# Shaping a minibinder against a STAS domain

The target is a STAS domain-containing protein from Chloroflexota: MSAEFQITVSKQQGRVPVTVLHLQGDVIDANSYGQLEAQVQAVYEAGARNVLLDLTKVKYISSAGLRALHSIFLLLRGDTLAESDQVMKKGLMDGTFKSPHLKLLNPSPTVMETLRTMGFDMFLEVHRNLKDAVASF

The starting design is a 79-residue minibinder: MSERLKKLLDELFDEFFELMDEADDLVYLKIEVKKKDPDDSDGNKEKEELIEEMLDRAFRRFMKLIRKIKRVFEEEEKQ

Co-folded model of the target and the binder:
């Protein structure tokens, strides 16, 4: 059991409300990804639609963690209209699209390399500063 | 970007969005199953396990698609 993996929730007010999940634990893996998904579901049901994952204290992320990240990205997309899909498609083809609703803060070099290798950098914004991240929403 | 690469990207992104639509349905279904009754034991657990397997398969397909898309962008950059 990953007894040391913990999630702390804070709320920040930028141009829109942003829910920040502070992940505390060395790894997001098969034992801890369920806690992450459950916490995101809980804040989503409470009305959160803009989520920043604070990875400052996370050293690496497994394929199970990436699977959780993918599910969170999908949840936060909301209802999709054909028009919004075309905007996303154009942005992905141009290399300019990033999720407006799910963003990452301070991934370690190892986590960043995993994200890059697995292609998550194509659609997820990464920030190194909390205030900048909150303002980006 | 060459006409060949543009056509390939267009096809890959069409498949990408089809996969995302299927996976979106599963993500929302997972939430609805968990909302029902945490005490509804065997039936909900079996549905949750099936949904998790379907999401895992969708994730693996998503990863394969993303790798193909990245390779197209890498091919263009090497020109």
């Amino acid at each position: 059991m990953s007894a040391e993996f913990q999630i702390t929730v804070s709320k920040q007010q930028g141009r829109v409300p942003v829910t920040v999940l502070h992940l505390q634990g060395d790894v997001i893996d098969a034992n801890s990804y369920g806690q992450l998904e459950a916490q995101v579901q809980a804040v989503y049901e409470a009305g959160a639609r803009n989520v920043l994952l604070d990875l400052t204290k996370v050293k690496y992320i497994s394929s199970a963690g990436l699977r959780a990240l993918h599910s969170i990205f999908l949840l936060l997309r909301g209802d999709t209209l054909a028009e919004s899909d075309q905007v996303m498609k154009k942005g992905l083809m141009d290399g300019t699209f990033k999720s407006p609703h799910l963003k990452l803060l301070n991934p370690s070099p190892t986590v960043m390399e995993t994200l890059r290798t697995m292609g998550f950098d194509m659609f997820l914004e990464v920030h190194r500063n909390l205030k900048d991240a909150v303002a980006s929403f | 970007m060459s006409e060949r690469l543009k056509k390939l990207l267009d096809e890959l992104f069409d498949e990408f969005f089809e996969l995302m639509d299927e996976a979106d349905d599963l993500v929302y279904l997972k939430i609805e199953v968990k909302k029902k009754d945490p005490d509804d034991s065997d039936g909900n657990k079996e549905k949750e396990e099936l949904i998790e397997e379907m999401l895992d398969r969708a994730f693996r397909r998503f990863m394969k698609l993303i790798r193909k898309i990245k390779r197209v962008f890498e091919e263009e950059e090497k020109q």

Two binder helices lie across a largely helical site. The first runs from the target's Lys89 and Met93, past Leu74 and Arg77, to Glu37. The second covers the target's Arg67, His70 and a greasy patch around Met122 and Phe123.

Nothing here is measured in a lab: structures and outcomes alike are computed. Each variant adds substitutions to the best binder so far, which we call the reference.

## The middle of the site and its flanks

Regarding the target, the D24R, I66L variant is predicted to bind far better than the starting design. On the first helix, Asp24 pairs with the target's Arg77, whereas Arg24 reaches its Asp79 and rests against its Leu74. On the second, Leu66 keeps isoleucine's contacts with the target's Gly119 and Met122. Arginine's combination of charge and a long nonpolar stem may explain the gain, though neither substitution is tested alone. Both carry forward.

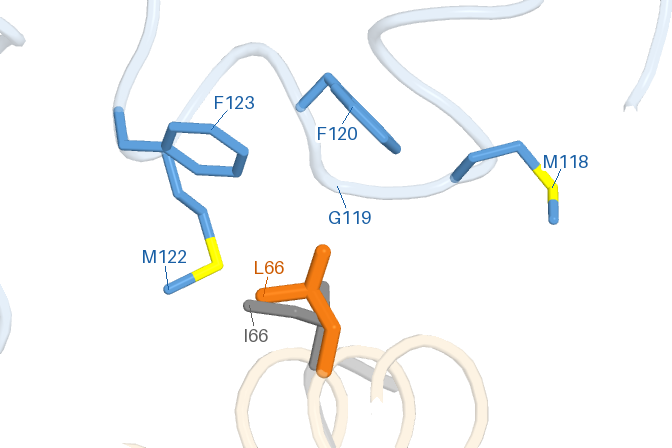
I66L beside the target's Gly119, Met122 and Phe123, with the old side chain gray, the new one orange and target residues blue. In every panel, a dashed line is a polar contact in that particular model; a bond that most other predictions lack is treated as absent in the text.

With F13Q, D56L and F73Y, the modelled complex seems far more loosely bound. In the reference, the binder's Phe13 and Phe73 both touch the target's Met93, and its Asp56 pairs with the target's Arg67. The variant has no reliable pose, so we can only suspect the added polarity or the lost charge. The reference stays.

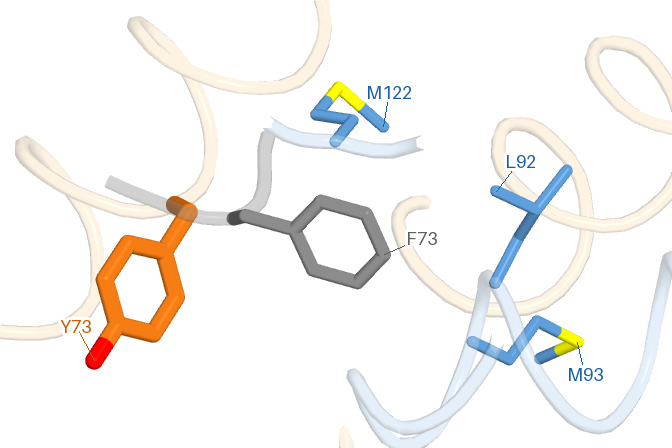
F73Y, laid onto the earlier design's pose, near the target's Leu92, Met93 and Met122.

The thing to know about K6L, L9K and M20N is that together they are predicted to strengthen the interaction. Met20 lies against the target's Phe73, Leu74 and Met88; the smaller Asn20 keeps Leu74 and hydrogen-bonds to its His70. Lys9 preserves leucine's packing on the target's Met93 and adds a backbone hydrogen bond, while Leu6 merely grazes that residue. The new hydrogen bonds plausibly help, and this becomes the reference.

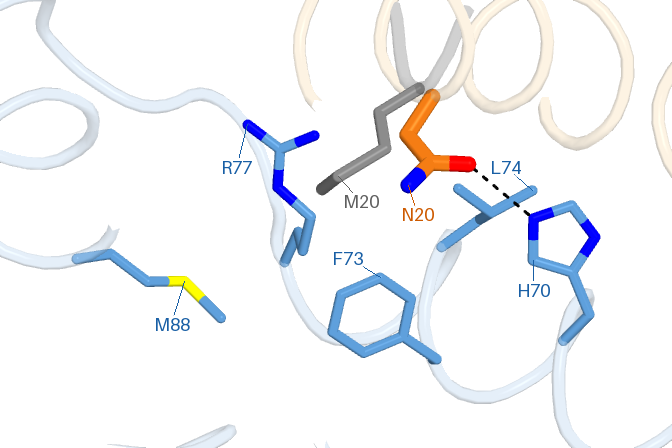
M20N among the target's His70, Phe73, Leu74 and Met88.

## Around the rim

The K30R, K70N mutant should, by prediction, bind about as the reference does. Arg30 keeps lysine's salt bridge to the target's Glu37 and hydrogen-bonds to its Tyr33, but approaches the like charge of its Arg67. The short Asn70 gives up lysine's hold on the target's Arg116 backbone and Met122. These changes may cancel or matter little; neither is kept.

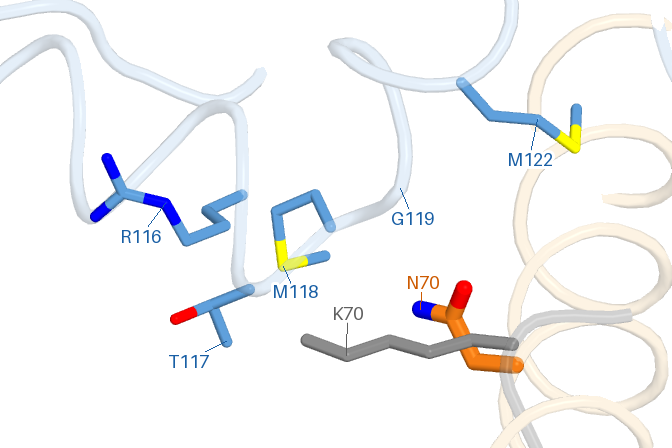
K70N near the target's Arg116, Thr117 and Met122.

L6M with A58S: no real change in predicted binding. Met6 only brushes the target's Met93, as leucine does, and Ser58 loses alanine's faint touch on its His70. Both positions look peripheral, and the reference stands.

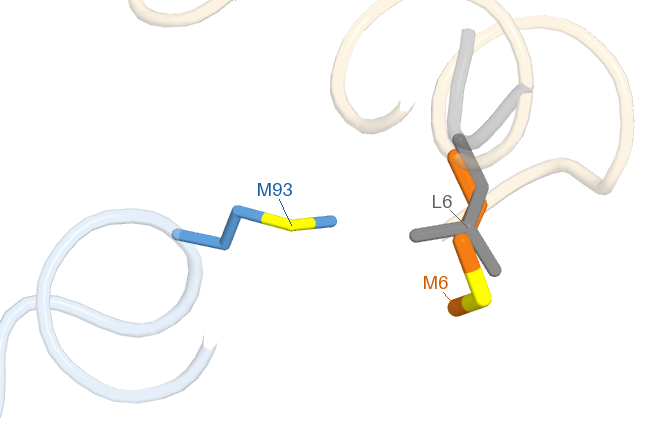
L6M near the target's Met93.

Swapped into the reference, V27I and A58R leave computed binding essentially unaltered. Ile27 covers the target's Leu74 and Leu75, like valine, and also reaches its Ser71. Arg58 finds no steady partner. The extra bulk seems to buy nothing, so we keep the reference.

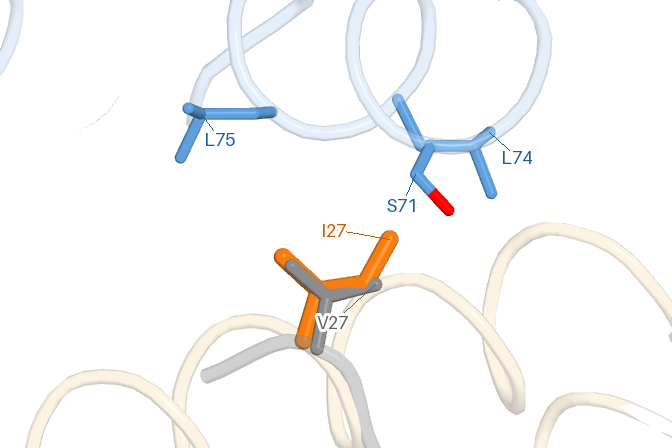
V27I against the target's Ser71, Leu74 and Leu75.

Against this target, the D10S, F13I, K30R variant is predicted to be about as good as the reference, which stays. Ser10 replaces a salt bridge to the target's Lys89 with a hydrogen bond, and Arg30 again pairs with its Glu37. Ile13 matches phenylalanine's packing on the target's Lys89, Leu92 and Met93, suggesting that a ring is optional here.

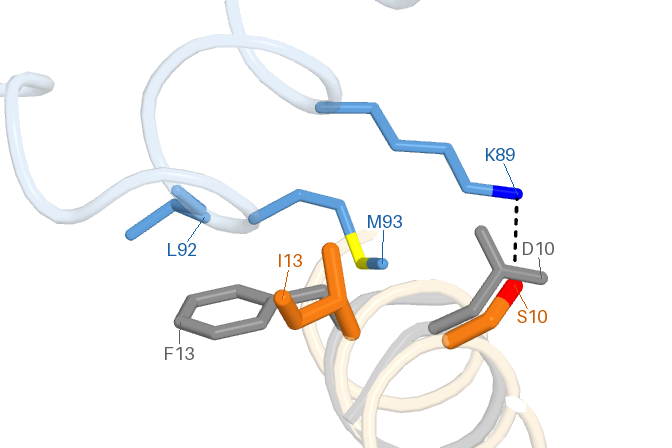
F13I and D10S beside the target's Lys89, Leu92 and Met93.

## Around the target's His70 and Phe123

With E52R, F62Y and I69V, the predicted complex seems much more loosely bound. Glu52 forms a salt bridge with the target's Arg67, so Arg52 turns attraction into likely repulsion. Phe62 sits against the target's His70 and Phe123, but Tyr62 keeps only His70. Val69 still touches the target's Met122. Suspicion falls on the charge reversal and the added hydroxyl, and all three substitutions are dropped.

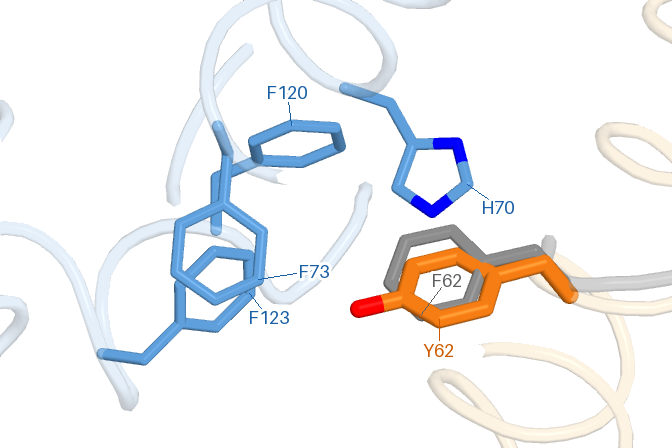
F62Y near the target's His70, Phe120 and Phe123.

What to know about F13W, E52V and F62Y is that they greatly weaken the modelled interaction. Trp13 retains phenylalanine's packing and hydrogen-bonds to the target's Leu92 backbone, while Val52 abandons its Arg67. This time Tyr62 keeps both of phenylalanine's partners, so losing the target's Phe123 cannot explain both results. These two variants share the tyrosine and the loss of Glu52, leaving the causes entangled. The reference holds.

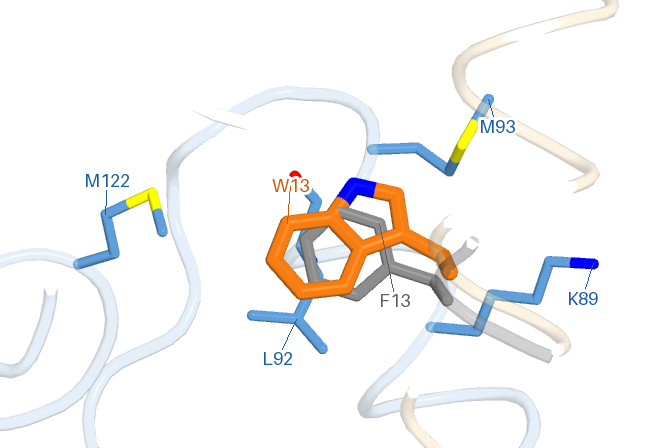
F13W beside the target's Lys89, Leu92 and Met93.

The K9Q, F62P, K70R mutant is expected to bind far less avidly than the reference and is set aside. Gln9 loses the hydrogen bond to the target's Met93. Arg70 gains a salt bridge to its Asp121, though close to its positive Arg116. Pro62 loses the target's Phe123, and because proline tends to disrupt helices, it is the natural suspect.

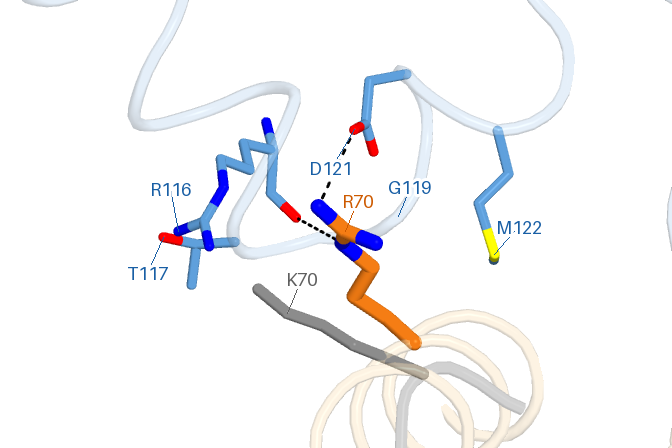
K70R among the target's Arg116, Asp121 and Met122.

D10W, I31Y and F62Q: a far worse predicted binder, also discarded. Trp10 trades the salt bridge with the target's Lys89 for packing on Lys89 and Met93, and Tyr31 meets its Gln41 as isoleucine does. Gln62 hydrogen-bonds to the target's His70 but loses the ring's packing. Every variant lacking Phe62 so far fares badly, suggesting a need for that nonpolar ring, although it is never changed alone.

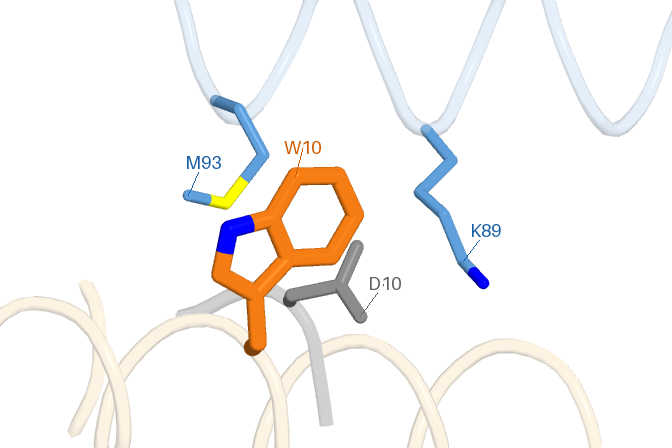
D10W beside the target's Lys89 and Met93.

## Along the first helix and across to the target's Arg67

Introduced into the reference, F13M, D21N and K70N make little difference to predicted binding and are not retained. Met13 keeps phenylalanine's partners, again suggesting that nonpolar bulk suffices. Asp21 lies between the target's attractive Arg77 and repulsive Asp85; neutral Asn21 hydrogen-bonds to both. Asn70 bonds to the target's Thr117 backbone in place of Arg116.

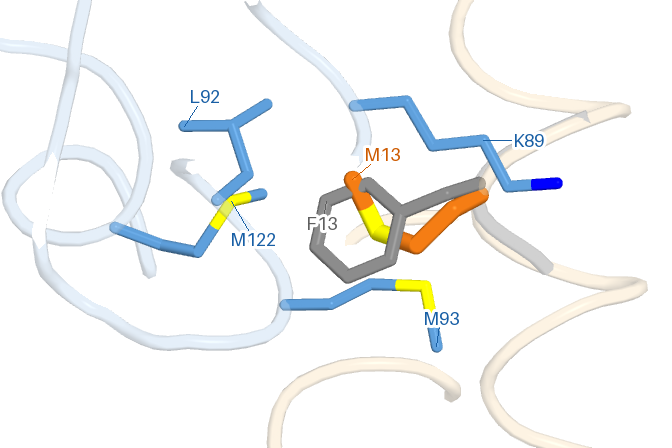
F13M near the target's Lys89, Leu92 and Met93.

As for the D10Y, F17I variant, it is predicted to match the reference, which remains. Tyr10 exchanges the salt bridge for packing on the target's Lys89 and Met93. Ile17 loses phenylalanine's reach to the target's Leu92 but still covers Asp85, Met88 and Lys89. Apparently neither the original charge nor the original ring is essential.

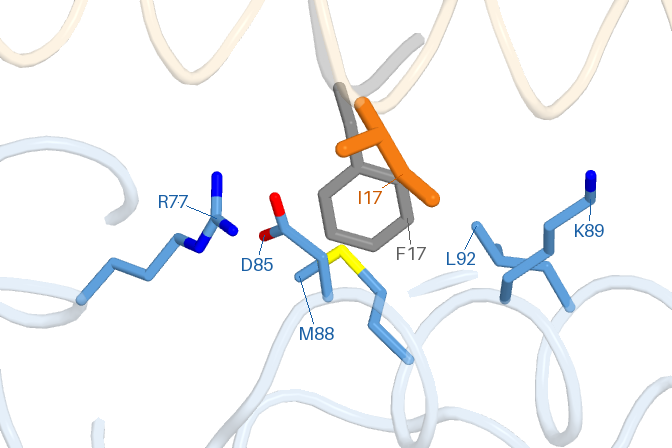
F17I beside the target's Asp85, Met88, Lys89 and Leu92.

With F16I and K30G, the computed complex seems more loosely bound. Phe16 reaches the target's Phe73, Leu92 and Phe123, whereas Ile16 makes no steady contact. Gly30 forfeits the salt bridge to the target's Glu37, and glycine may also loosen the helix. Either loss could be responsible, and we keep neither substitution.

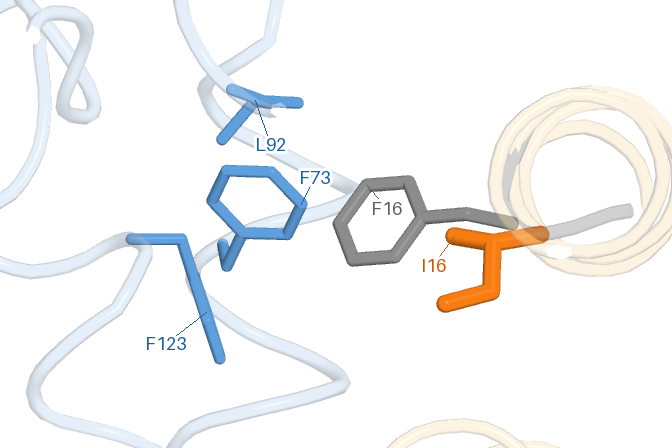
F16I near the target's Phe73, Leu92 and Phe123.

The point about K9H, D21L and A58V is that they leave the predicted interaction much as it is. His9 touches the target's Met93 without lysine's hydrogen bond. Leu21 sheds both the attraction to the target's Arg77 and the repulsion from its Asp85, while Val58 has no steady partner. The bond at position 9 thus looks dispensable. The reference is unchanged.

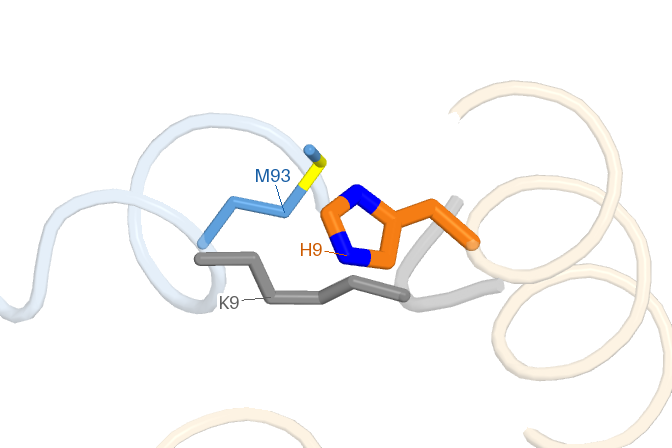
K9H beside the target's Met93.

The L6K, L55I mutant should bind much like the reference in the model, and is not adopted. Lys6 skims the target's Met93, as leucine does. Ile55 likewise only grazes the target's Arg67, and now its Ser71 too. Such light contacts probably contribute little.

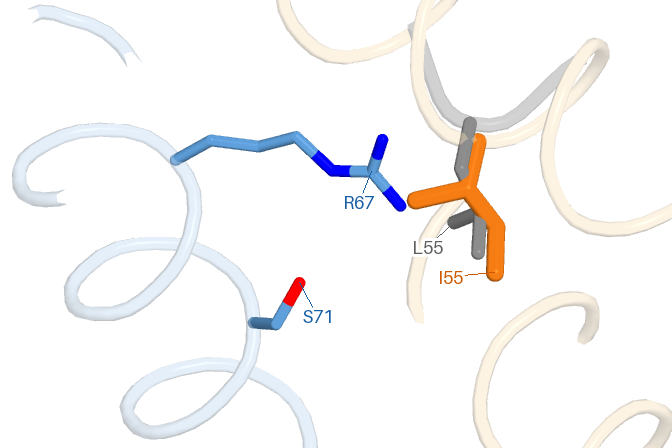
L55I near the target's Arg67 and Ser71.

F17L, Y28F and K30R: a better predicted binder, and the new reference. Leu17 keeps the target's Asp85, Met88 and Lys89 but loses its Leu92. Phe28, without tyrosine's hydroxyl, adds the target's Tyr44 to the existing contact with its Leu75. Arg30 maintains the bridge to the target's Glu37. The binder's Arg24 also gains hydrogen bonds to the target's Leu74 and Arg77 backbones. Since K30R and a similar change at 17 appear earlier without gain, Phe28 is an appealing but unproven explanation.

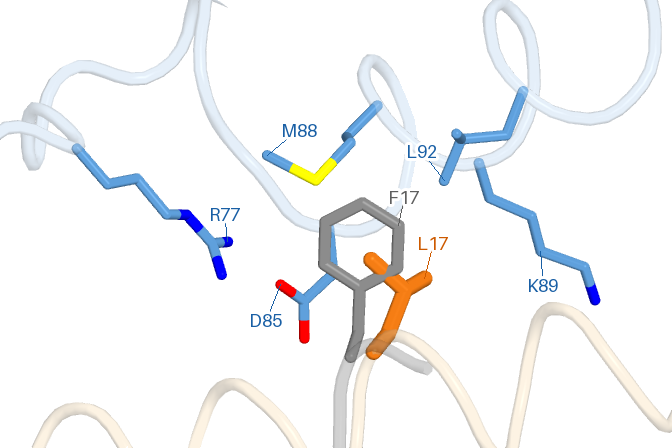
F17L beside the target's Asp85, Met88, Lys89 and Leu92.

## The whole interface

That variant is the best overall, predicted to bind far better than the start, with a confidently modelled interface. It carries K6L, L9K, F17L, M20N, D24R, Y28F, K30R and I66L.

Its sequence is: MSERLLKLKDELFDEFLELNDEARDLVFLRIEVKKKDPDDSDGNKEKEELIEEMLDRAFRRFMKLLRKIKRVFEEEEKQ

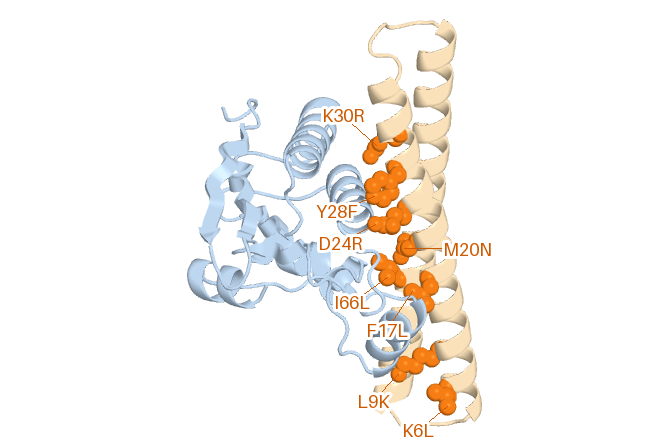
The final complex, with the target pale blue, the binder pale orange and side chains that differ from the start as orange spheres.

So what does this target want? The predictions favor a nonpolar face with well-placed polar partners. On the first helix, that means hydrophobic side chains at 13 and 17, not necessarily aromatic, and phenylalanine at 16. Further along, they favor Asn20 for the target's His70, Arg24 for its Asp79 and nearby backbone, nonpolar residues at 27 and 28 over its Leu75, and a positive charge at 30 for its Glu37.

On the second helix, they favor Glu52 opposite the target's Arg67, Phe62 against its His70 and Phe123, and Leu66 on the patch around its Met122. Binder positions 6, 9, 10, 21, 55, 58 and 70 look more forgiving.

Although these lessons come from combined substitutions, the predictions argue against replacing the binder's Phe62, removing its negative charge at 52, shrinking 16 and 30 together, or making 13 and 73 more polar while removing Asp56.